Redesigning an antibody against the flagellar protein FlaG

The surface this antibody covers on FlaG, a flagellar protein from Acidihalobacter, spans helices, strands and the loops between them. It mixes hydrophobic side chains with several positively charged arginines. The binding effects described here, like the structures behind them, come from computation and have not been measured.

The target sequence is: MQPAEINKALVQVNDYLQQQSRTLQFSIDQTTHQTIIKVVDQSTGQVLRQIPPESMVILAQRLQEMQHMESTGVVVKT

The starting antibody Fv is: VH: EVQLQQSGAELVRPGALVKLSCKASGFTFTNSDVHWVKQRPEQGLEWIGWILPSNGQTIYDPRFRGKASITADTSSNTAYLQLSSLTSEDAAVYYCATSDDSSSLPFEYWGQGTTLTVSA VL: DIQMTQSPSSLFASLGGKVTITCKASQDVIFLLAWFQHKPGKGPRLLIHYARTLQPGIPSRFSGSGSGRDYSFSISNLEPEDIATYYCLQDLSGDTFGGGTKLEIK

In silico complex, binder last:
């Protein structure tokens, strides 16, 4: 498990959400020796859910795969 | 093994208040979020809200704000759903759901459900 | 805040056949979508999370797909035990269930 990989995934997902003008942000919480990712509603400051770092990497990979298909013109509408 | 045991069926009158319980075993209660879900046959499943027992933080679906109040007692490993000003629309089966750790999906484990009947 | 539209509301299918259920979100849920099976008298059962990931112990004839706002769930080689109501759930911003799909097998 590499911290840089987690940070890269976080940036990718947050950039995607920002492009959609969403108020949600994924952030790292390291209040213990364990890393957890929180989904936060920036408009209220409320934590909406928590996910493990491994899941963050999976989500970012799937997002990257989707964006690659769009750039090559292979896009399934709807 | 994670298990969620819910309180028994309730028969209540309109306008009353009821408090349903969900007791957890097989995990550290304070490390898991607890969800409440309403199920009516014609309406399917509706998420009510969520509590993190360690700090008492709650989130509610807007449709249940003012209707539902979720609390937890970490000393007894029990979460509660309180429903106020009961009407026939509140008659449903209510489920609690959780995981055994914050690293797991919050809906891995479900209680058996509690049937609430509201009668005149 | 995010609405989920699930279709169809009911299905009839034959043993050994295949069915597909869809869910459309009002906003992009970035693969934070799960599928549940619900049988009368029992709590719902998680089948698939993160749109495509099968829970341990769930047969591979169950599958999920989709991205963005549009997600699909399929059951192949239908068995009598698959008679149930199926729900999608988004869990990015709060949680929202789809309206459900009742599956009956002729």
């Amino acid at each position: 498990m590499q911290p840089a990989e987690i940070n890269k995934a976080l940036v990718q997902v947050n950039d995607y959400l920002q492009q959609q003008s969403r108020t949600l942000q994924f952030s790292i919480d390291q209040t213990t020796h364990q890393t957890i990712i929180k989904v936060v509603d920036q408009s209220t400051g409320q934590v909406l859910r928590q996910i493990p770092p491994e899941s963050m990497v999976i989500l970012a990979q799937r997002l990257q795969e989707m964006q690659h298909m769009e750039s090559t013109g292979v896009v399934v509408k709807t | 093994e994670v298990q969620l045991q819910q309180s028994g069926a309730e028969l209540v009158r309109p306008g009353a208040l009821v408090k349903l319980s969900c007791k957890a075993s097989g995990f550290t209660f304070t490390n898991s979020d607890v969800h409440w879900v309403k199920q009516r046959p014609e309406q399917g499943l509706e998420w009510i809200g969520w509590i993190l027992p360690s700090n008492g933080q709650t989130i509610y679906d807007p449709r249940f704000r003012g209707k539902a109040s979720i609390t937890a007692d970490t000393s007894s490993n029990t979460a509660y759903l309180q429903l106020s000003s009961l009407t026939s629309e509140d008659a449903a089966v209510y489920y609690c759901a959780t995981s055994d750790d914050s690293s797991s999906l919050p809906f891995e484990y479900w209680g058996q459900g509690t049937t609430l009947t509201v009668s005149a | 805040d995010i609405q989920m539209t699930q279709s169809p509301s009911s299905l009839f299918a034959s043993l050994g056949g295949k069915v597909t259920i869809t869910c459309k979100a009002s906003q992009d849920v970035i693969f934070l979508l799960a599928w549940f099976q619900h049988k009368p008298g029992k709590g719902p059962r998680l089948l698939i999370h993160y749109a495509r990931t099968l829970q341990p112990g769930i047969p591979s004839r169950f599958s999920g797909s989709g991205s963005g706002r549009d997600y699909s769930f399929s059951i192949s080689n239908l068995e009598p035990e698959d008679i149930a109501t199926y729900y999608c759930l988004q869990d990015l911003s709060g949680d929202t269930f789809g309206g459900g799909t009742k599956l009956e097998i002729k």

Residues marked HC or LC belong to the antibody's heavy or light chain, and unmarked ones belong to FlaG. Numbering runs sequentially along each chain. Each candidate is built on the best design so far, the incumbent, and compared with it.

What comes of LC I30->L/L32->Y? In this first light-chain loop, LC I30 rests against Y16, L17 and F26, and LC L32 against L59. Predicted affinity is about the same, so the starting design stays. The new leucine trades F26 for L59, and the tyrosine reaches R49 and I51, while LC F31 loses L63 and M66. Gains and losses may simply cancel.

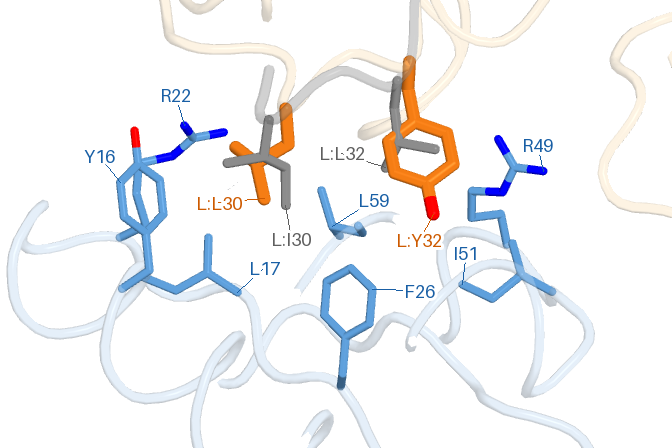
LC I30->L/L32->Y near Y16, R49 and L59, with old side chains in gray, new ones in orange and target residues in blue. In every panel, a dashed line is a polar contact in that particular model; the description keeps to bonds found in a majority of the models.

How does LC F31->G/L32->I fare? LC F31 lies against R62, L63 and M66 on a helix, beside the contact between LC L32 and L59. The candidate is predicted to bind worse. Isoleucine keeps L59, but glycine makes no steady contact, so losing the ring with nothing in return is the likely cost.

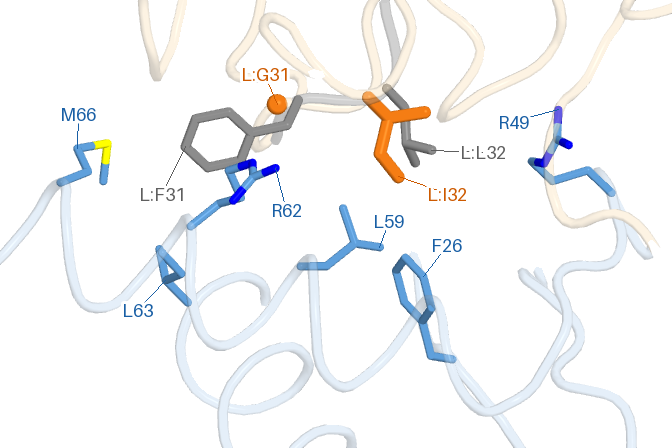
LC F31->G/L32->I with L59, R62, L63 and M66.

What about HC T58->N/L92 on the light chain changed to glutamate, LC L92->E? HC T58 only grazes Q46, whereas LC L92, in the third light-chain loop, sits on the strand residues L24 and F26. Computed binding goes down sharply. Glutamate forms a salt bridge with R22 but loses F26, and LC Q27 lets go of R22. A charge probably suits this hydrophobic patch poorly.

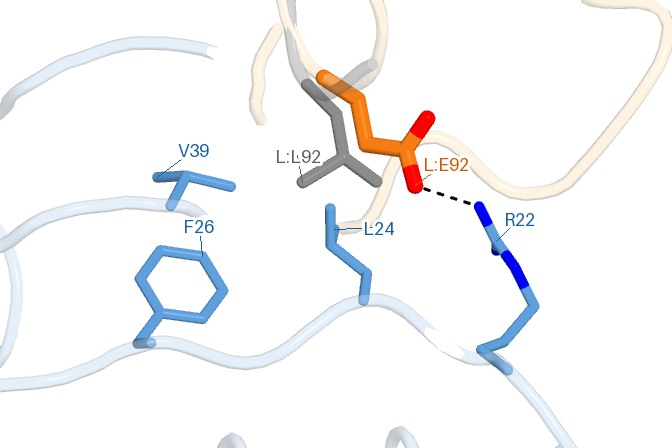
LC L92->E with R22, L24 and F26.

What happens with LC F31->L/D91->T/L92->N? These residues contact the R62 helix, R49 and the L24 and F26 patch, respectively, with LC D91 making a salt bridge. This is a far poorer predicted binder. The model cannot place it reliably on the target, so no single substitution can be blamed.

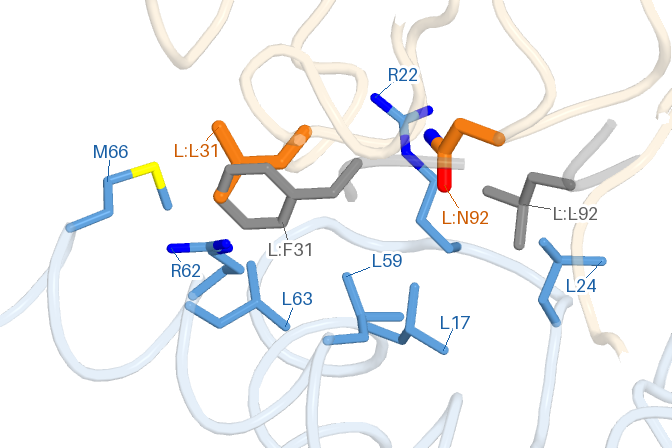
LC F31->L/L92->N with L24, R62, L63 and M66.

How does the helix take LC F31->M/L32->W? The original pair covers L59, R62, L63 and M66. Predicted affinity falls steeply, again without a trustworthy binding position. Tryptophan may be too bulky here, although there are no contacts to confirm that.

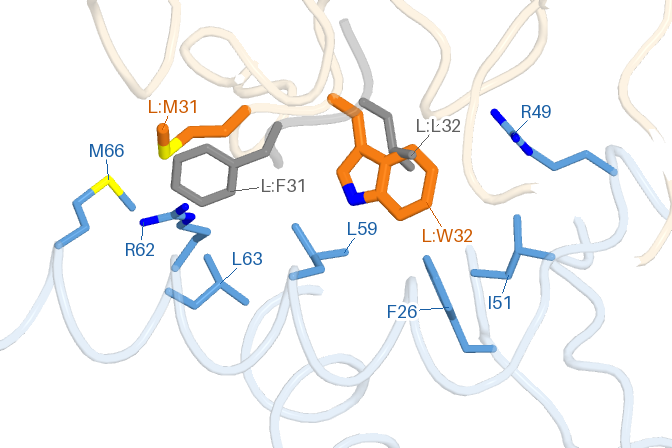
LC F31->M/L32->W with L59, R62 and M66.

What follows from HC S102->D with LC D28->G/L92->T? HC S102 has no steady partner, LC D28 hydrogen-bonds to Y16 and Q20, and LC L92 covers L24 and F26. The combination is expected to hurt badly. Glycine retains only a backbone hydrogen bond to R22, and threonine merely brushes its neighbors, plausibly weakening two anchors at once.

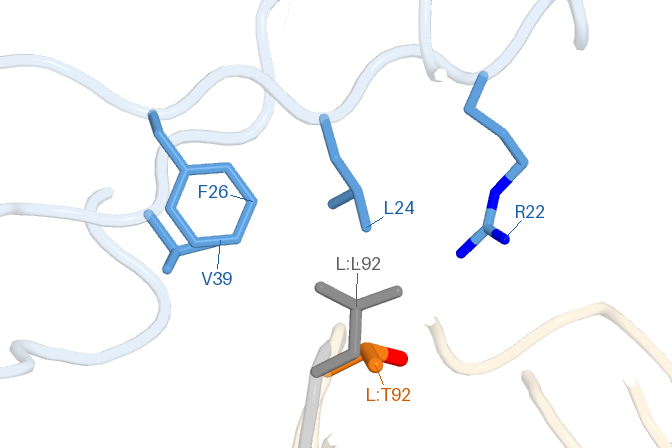
LC L92->T with R22, L24, F26 and V39.

Does HC T58->F with LC Q27->D make a difference? HC T58 skims Q46, and LC Q27 hydrogen-bonds to R22 in a target loop. Computed binding hardly moves, and the incumbent stays. Aspartate makes a salt bridge with R22, phenylalanine still only skims Q46, and HC Q57 loses its bond to the V47 backbone. R22 seems to accept either polar partner.

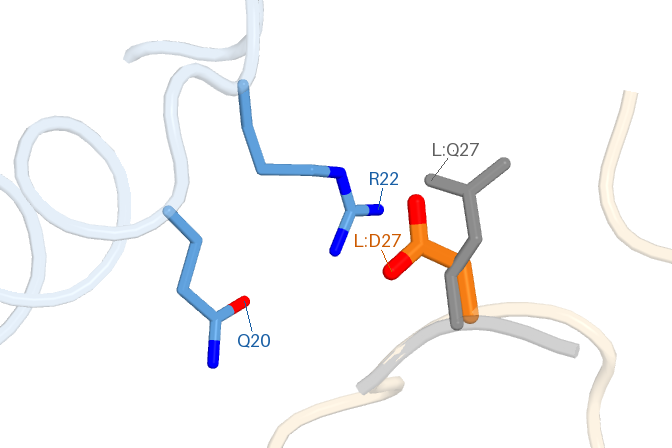
LC Q27->D with Q20 and R22.

What does HC D33->Y/L105->D do? Neither residue, in the first and third heavy-chain loops, touches FlaG steadily. Predicted affinity rises, and this candidate becomes the incumbent. Tyrosine settles against R49 and Q50, and aspartate lies at the fringe of R49, although HC Q57 loses its V47 bond. Added packing and a negative charge near arginine could both contribute.

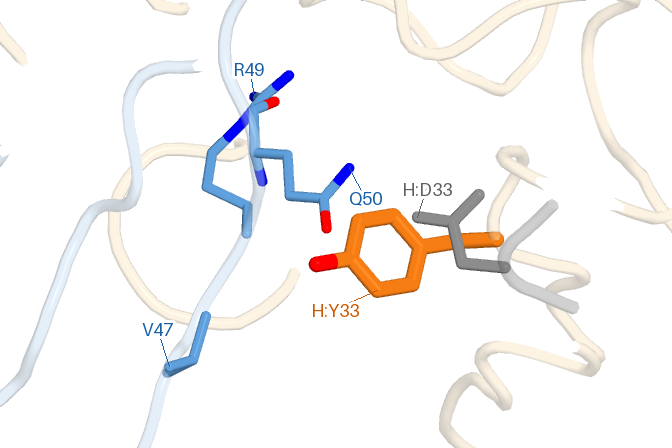
HC D33->Y with V47, R49 and Q50.

Where does HC S102->A with LC I30->V lead? The serine brushes P52, and the isoleucine contacts Y16, L17 and F26. Predicted binding is essentially level, so neither substitution is kept. Alanine remains peripheral and valine holds only Y16, suggesting that this position tolerates some trimming.

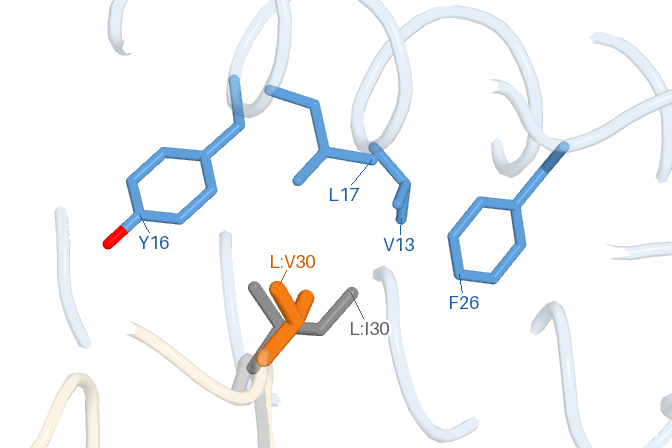
LC I30->V with Y16, L17 and F26.

How does HC S103->G with LC F31->D/L32->I compare? HC S103 is just within reach of P52, LC F31 covers R62, L63 and M66, and LC L32 meets L59. The candidate is a better predicted binder and takes over as incumbent. Aspartate forms a salt bridge with R62, isoleucine keeps L59, and LC S93 gains L24, while LC Y50 loses hydrogen bonds to S55 and R62. Unlike the earlier glycine at LC 31, aspartate offers a charge pair in exchange for the ring. That may explain the difference, though the heavy-chain substitution could share the credit.

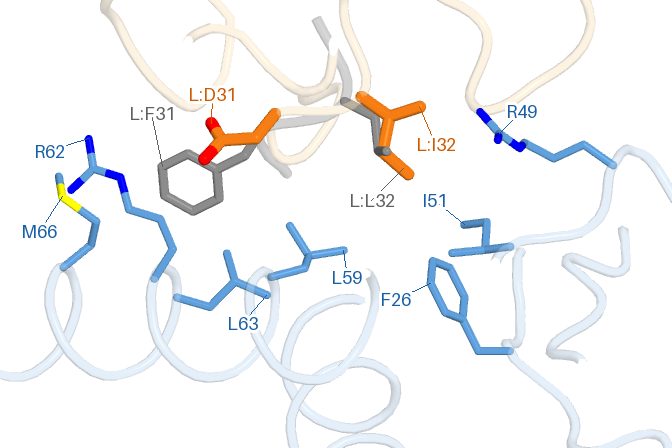
LC F31->D/L32->I with L59, R62, L63 and M66.

What is the effect of LC D91->G/L92->F? The aspartate holds R49 through a salt bridge and a backbone hydrogen bond, and the leucine covers L24 and F26. The pair is predicted to bind much worse. The antibody shifts, with glycine bonding to R62 and phenylalanine meeting F26 and L59, while LC Q27 loses R22. Removing the charge and enlarging its neighbor probably disturbs the whole fit.

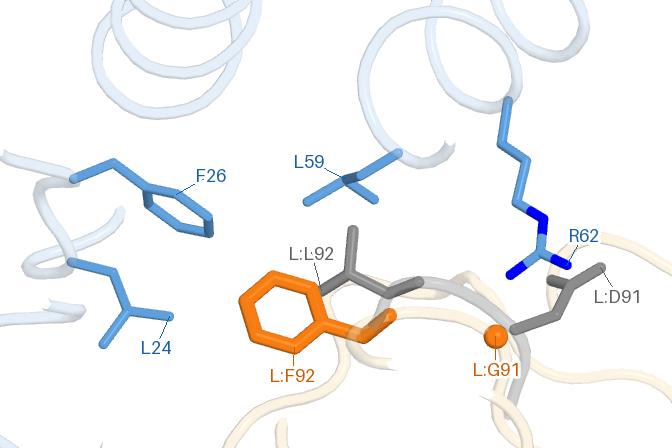
LC D91->G/L92->F with L24, F26, L59 and R62, the old binder laid onto the new pose.

And HC Q57->K/I59->N, in the second heavy-chain loop? HC Q57 now has no steady contact, while HC I59 leans on Q46 and L48. Computed binding goes down. Lysine finds no partner, and asparagine keeps Q46 but loses L48, which likely prefers a nonpolar neighbor.

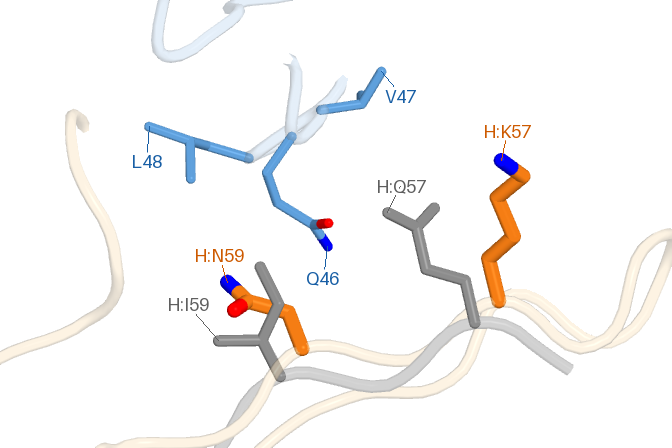
HC Q57->K/I59->N with Q46, V47 and L48.

What results from HC S104->Y with LC Y50->E? The serine lightly touches R49 and P52, and the tyrosine, in the second light-chain loop, rests on S55. This is a poorer predicted binder. The new tyrosine packs against P52 and glutamate hydrogen-bonds to S55, so the contacts offer no clear explanation.

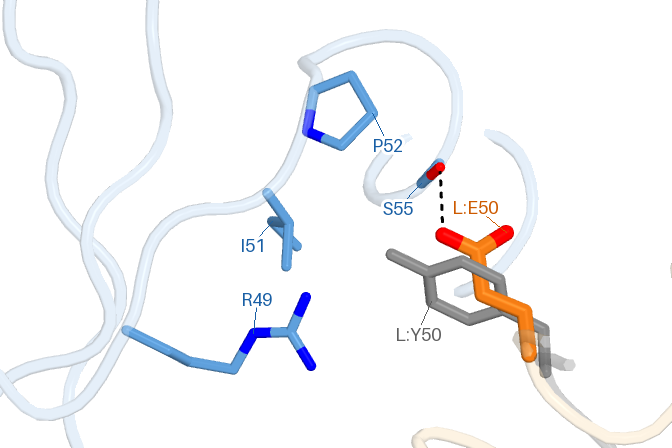
LC Y50->E with R49, P52 and S55.

How does LC I30->P/D91->Y turn out? LC I30 now touches Y16, F26, L59 and L63, and LC D91 pairs with R49. Predicted affinity drops a long way. Proline keeps only Y16, and tyrosine stays against R49 without the salt bridge. Since valine also kept only Y16 at little predicted cost, the lost charge or proline's backbone constraint seems the likelier cause.

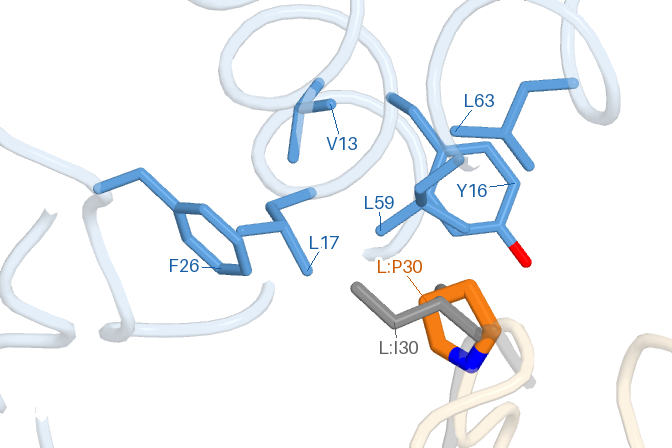
LC I30->P with Y16, F26, L59 and L63.

What changes with HC D100->G and LC D91->E? HC D100 makes no steady contact, and LC D91 is the partner of R49. Computed binding goes up, giving a new incumbent. Glutamate preserves both the salt bridge and the backbone bond, HC P106 comes against R49, and LC Y50 regains its backbone bond to R62. The longer acid or a more flexible heavy-chain loop may improve the fit, but their effects cannot be separated.

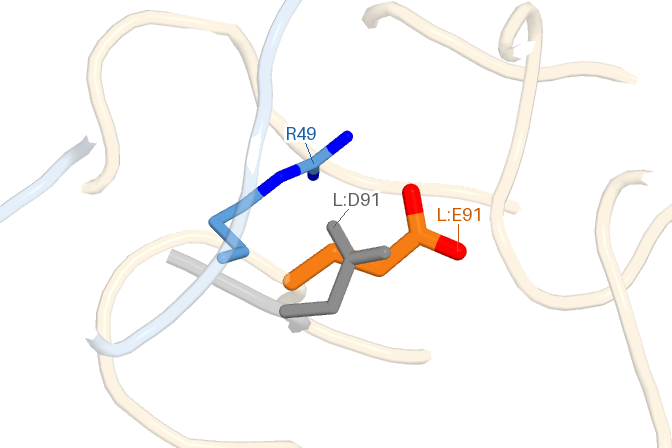
LC D91->E with R49.

Does HC S102->D with LC G94->L matter? The serine has no steady partner, and the glycine is at the edge of L48. Predicted affinity is roughly unchanged, and the incumbent remains. Aspartate only grazes P52 and leucine only grazes L48, so both probably sit too far out to contribute much.

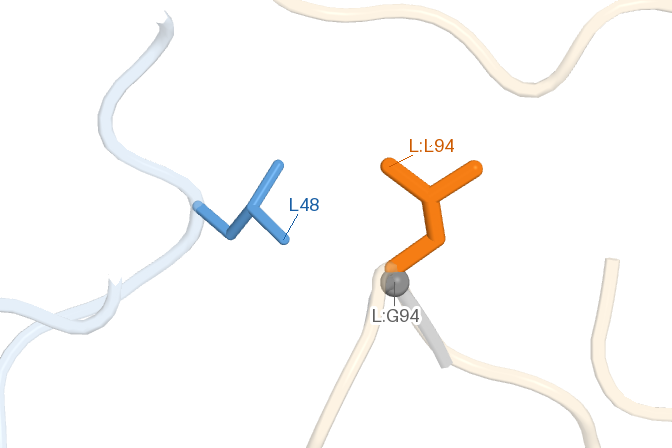
LC G94->L with L48.

What about LC L92->V/S93->P? Both residues contact L24, and the leucine also reaches F26. These substitutions are expected to hurt severely. The shorter valine loses F26, proline makes only glancing contacts, and LC Q27 stops packing against R22. Lost reach and a constrained loop are both plausible causes.

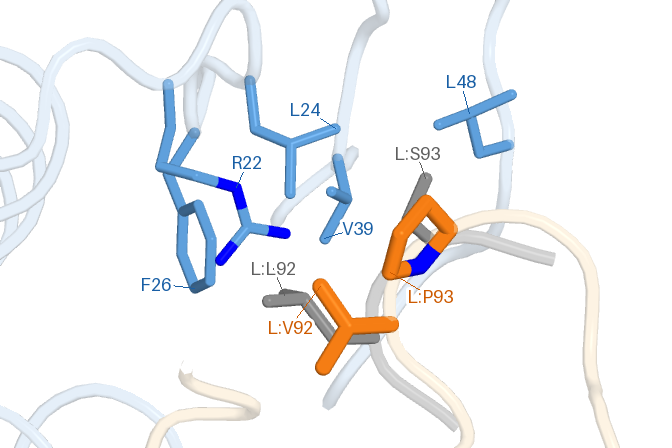
LC L92->V/S93->P with R22, L24 and F26.

How does HC W50->S with LC I32->T perform? The tryptophan lies against L48 and hydrogen-bonds to its backbone, while the isoleucine contacts L59. The candidate is predicted to bind far worse, with no dependable placement on FlaG. Replacing two hydrophobic residues with small polar ones may remove support from both chains.

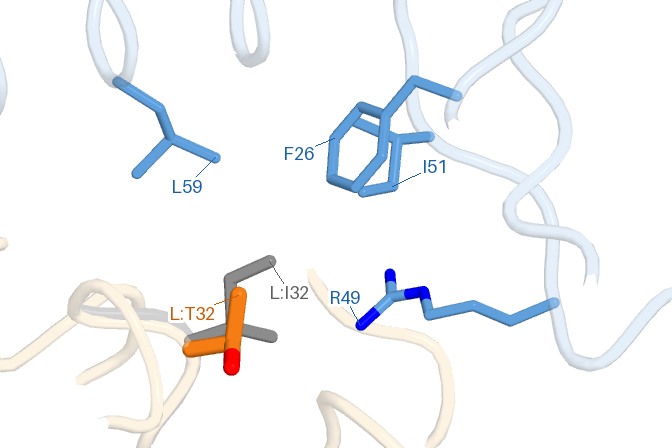
LC I32->T with F26, I51 and L59, the variant laid onto the earlier design's pose.

The best design overall carries HC D33->Y/D100->G/S103->G/L105->D and LC F31->D/L32->I/D91->E. It is predicted to bind far better than the start, and its interface is modelled with confidence.

Its sequence is: VH: EVQLQQSGAELVRPGALVKLSCKASGFTFTNSYVHWVKQRPEQGLEWIGWILPSNGQTIYDPRFRGKASITADTSSNTAYLQLSSLTSEDAAVYYCATSGDSGSDPFEYWGQGTTLTVSA VL: DIQMTQSPSSLFASLGGKVTITCKASQDVIDILAWFQHKPGKGPRLLIHYARTLQPGIPSRFSGSGSGRDYSFSISNLEPEDIATYYCLQELSGDTFGGGTKLEIK

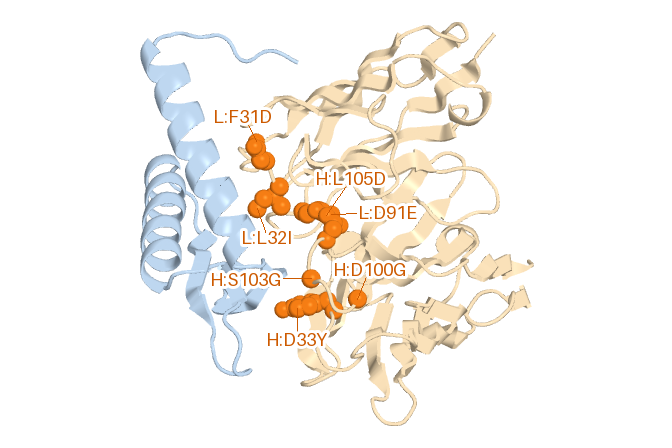
The final complex, with FlaG in pale blue, the antibody in pale orange and side chains that differ from the start as orange spheres.

The predictions favor a binder that answers FlaG's arginines with acidic or polar side chains: an acid at LC 91 for R49, aspartate at LC 31 for R62, and glutamine or aspartate at LC 27 for R22. LC D28 adds hydrogen bonds to Y16 and R22.

Between those sites they favor hydrophobic packing, with leucine at LC 92 on L24 and F26, a medium aliphatic residue at LC 30 on Y16, isoleucine at LC 32 on L59, and HC W50 and HC I59 on L48. Tyrosines at HC 33 and LC 50 cover Q50 and S55.

They disfavor removing the acid at LC 91, replacing LC L92, or making the partners of L48 and L59 small and polar. Because the substitutions always come in groups, these are patterns across candidates, and no one residue's contribution is established.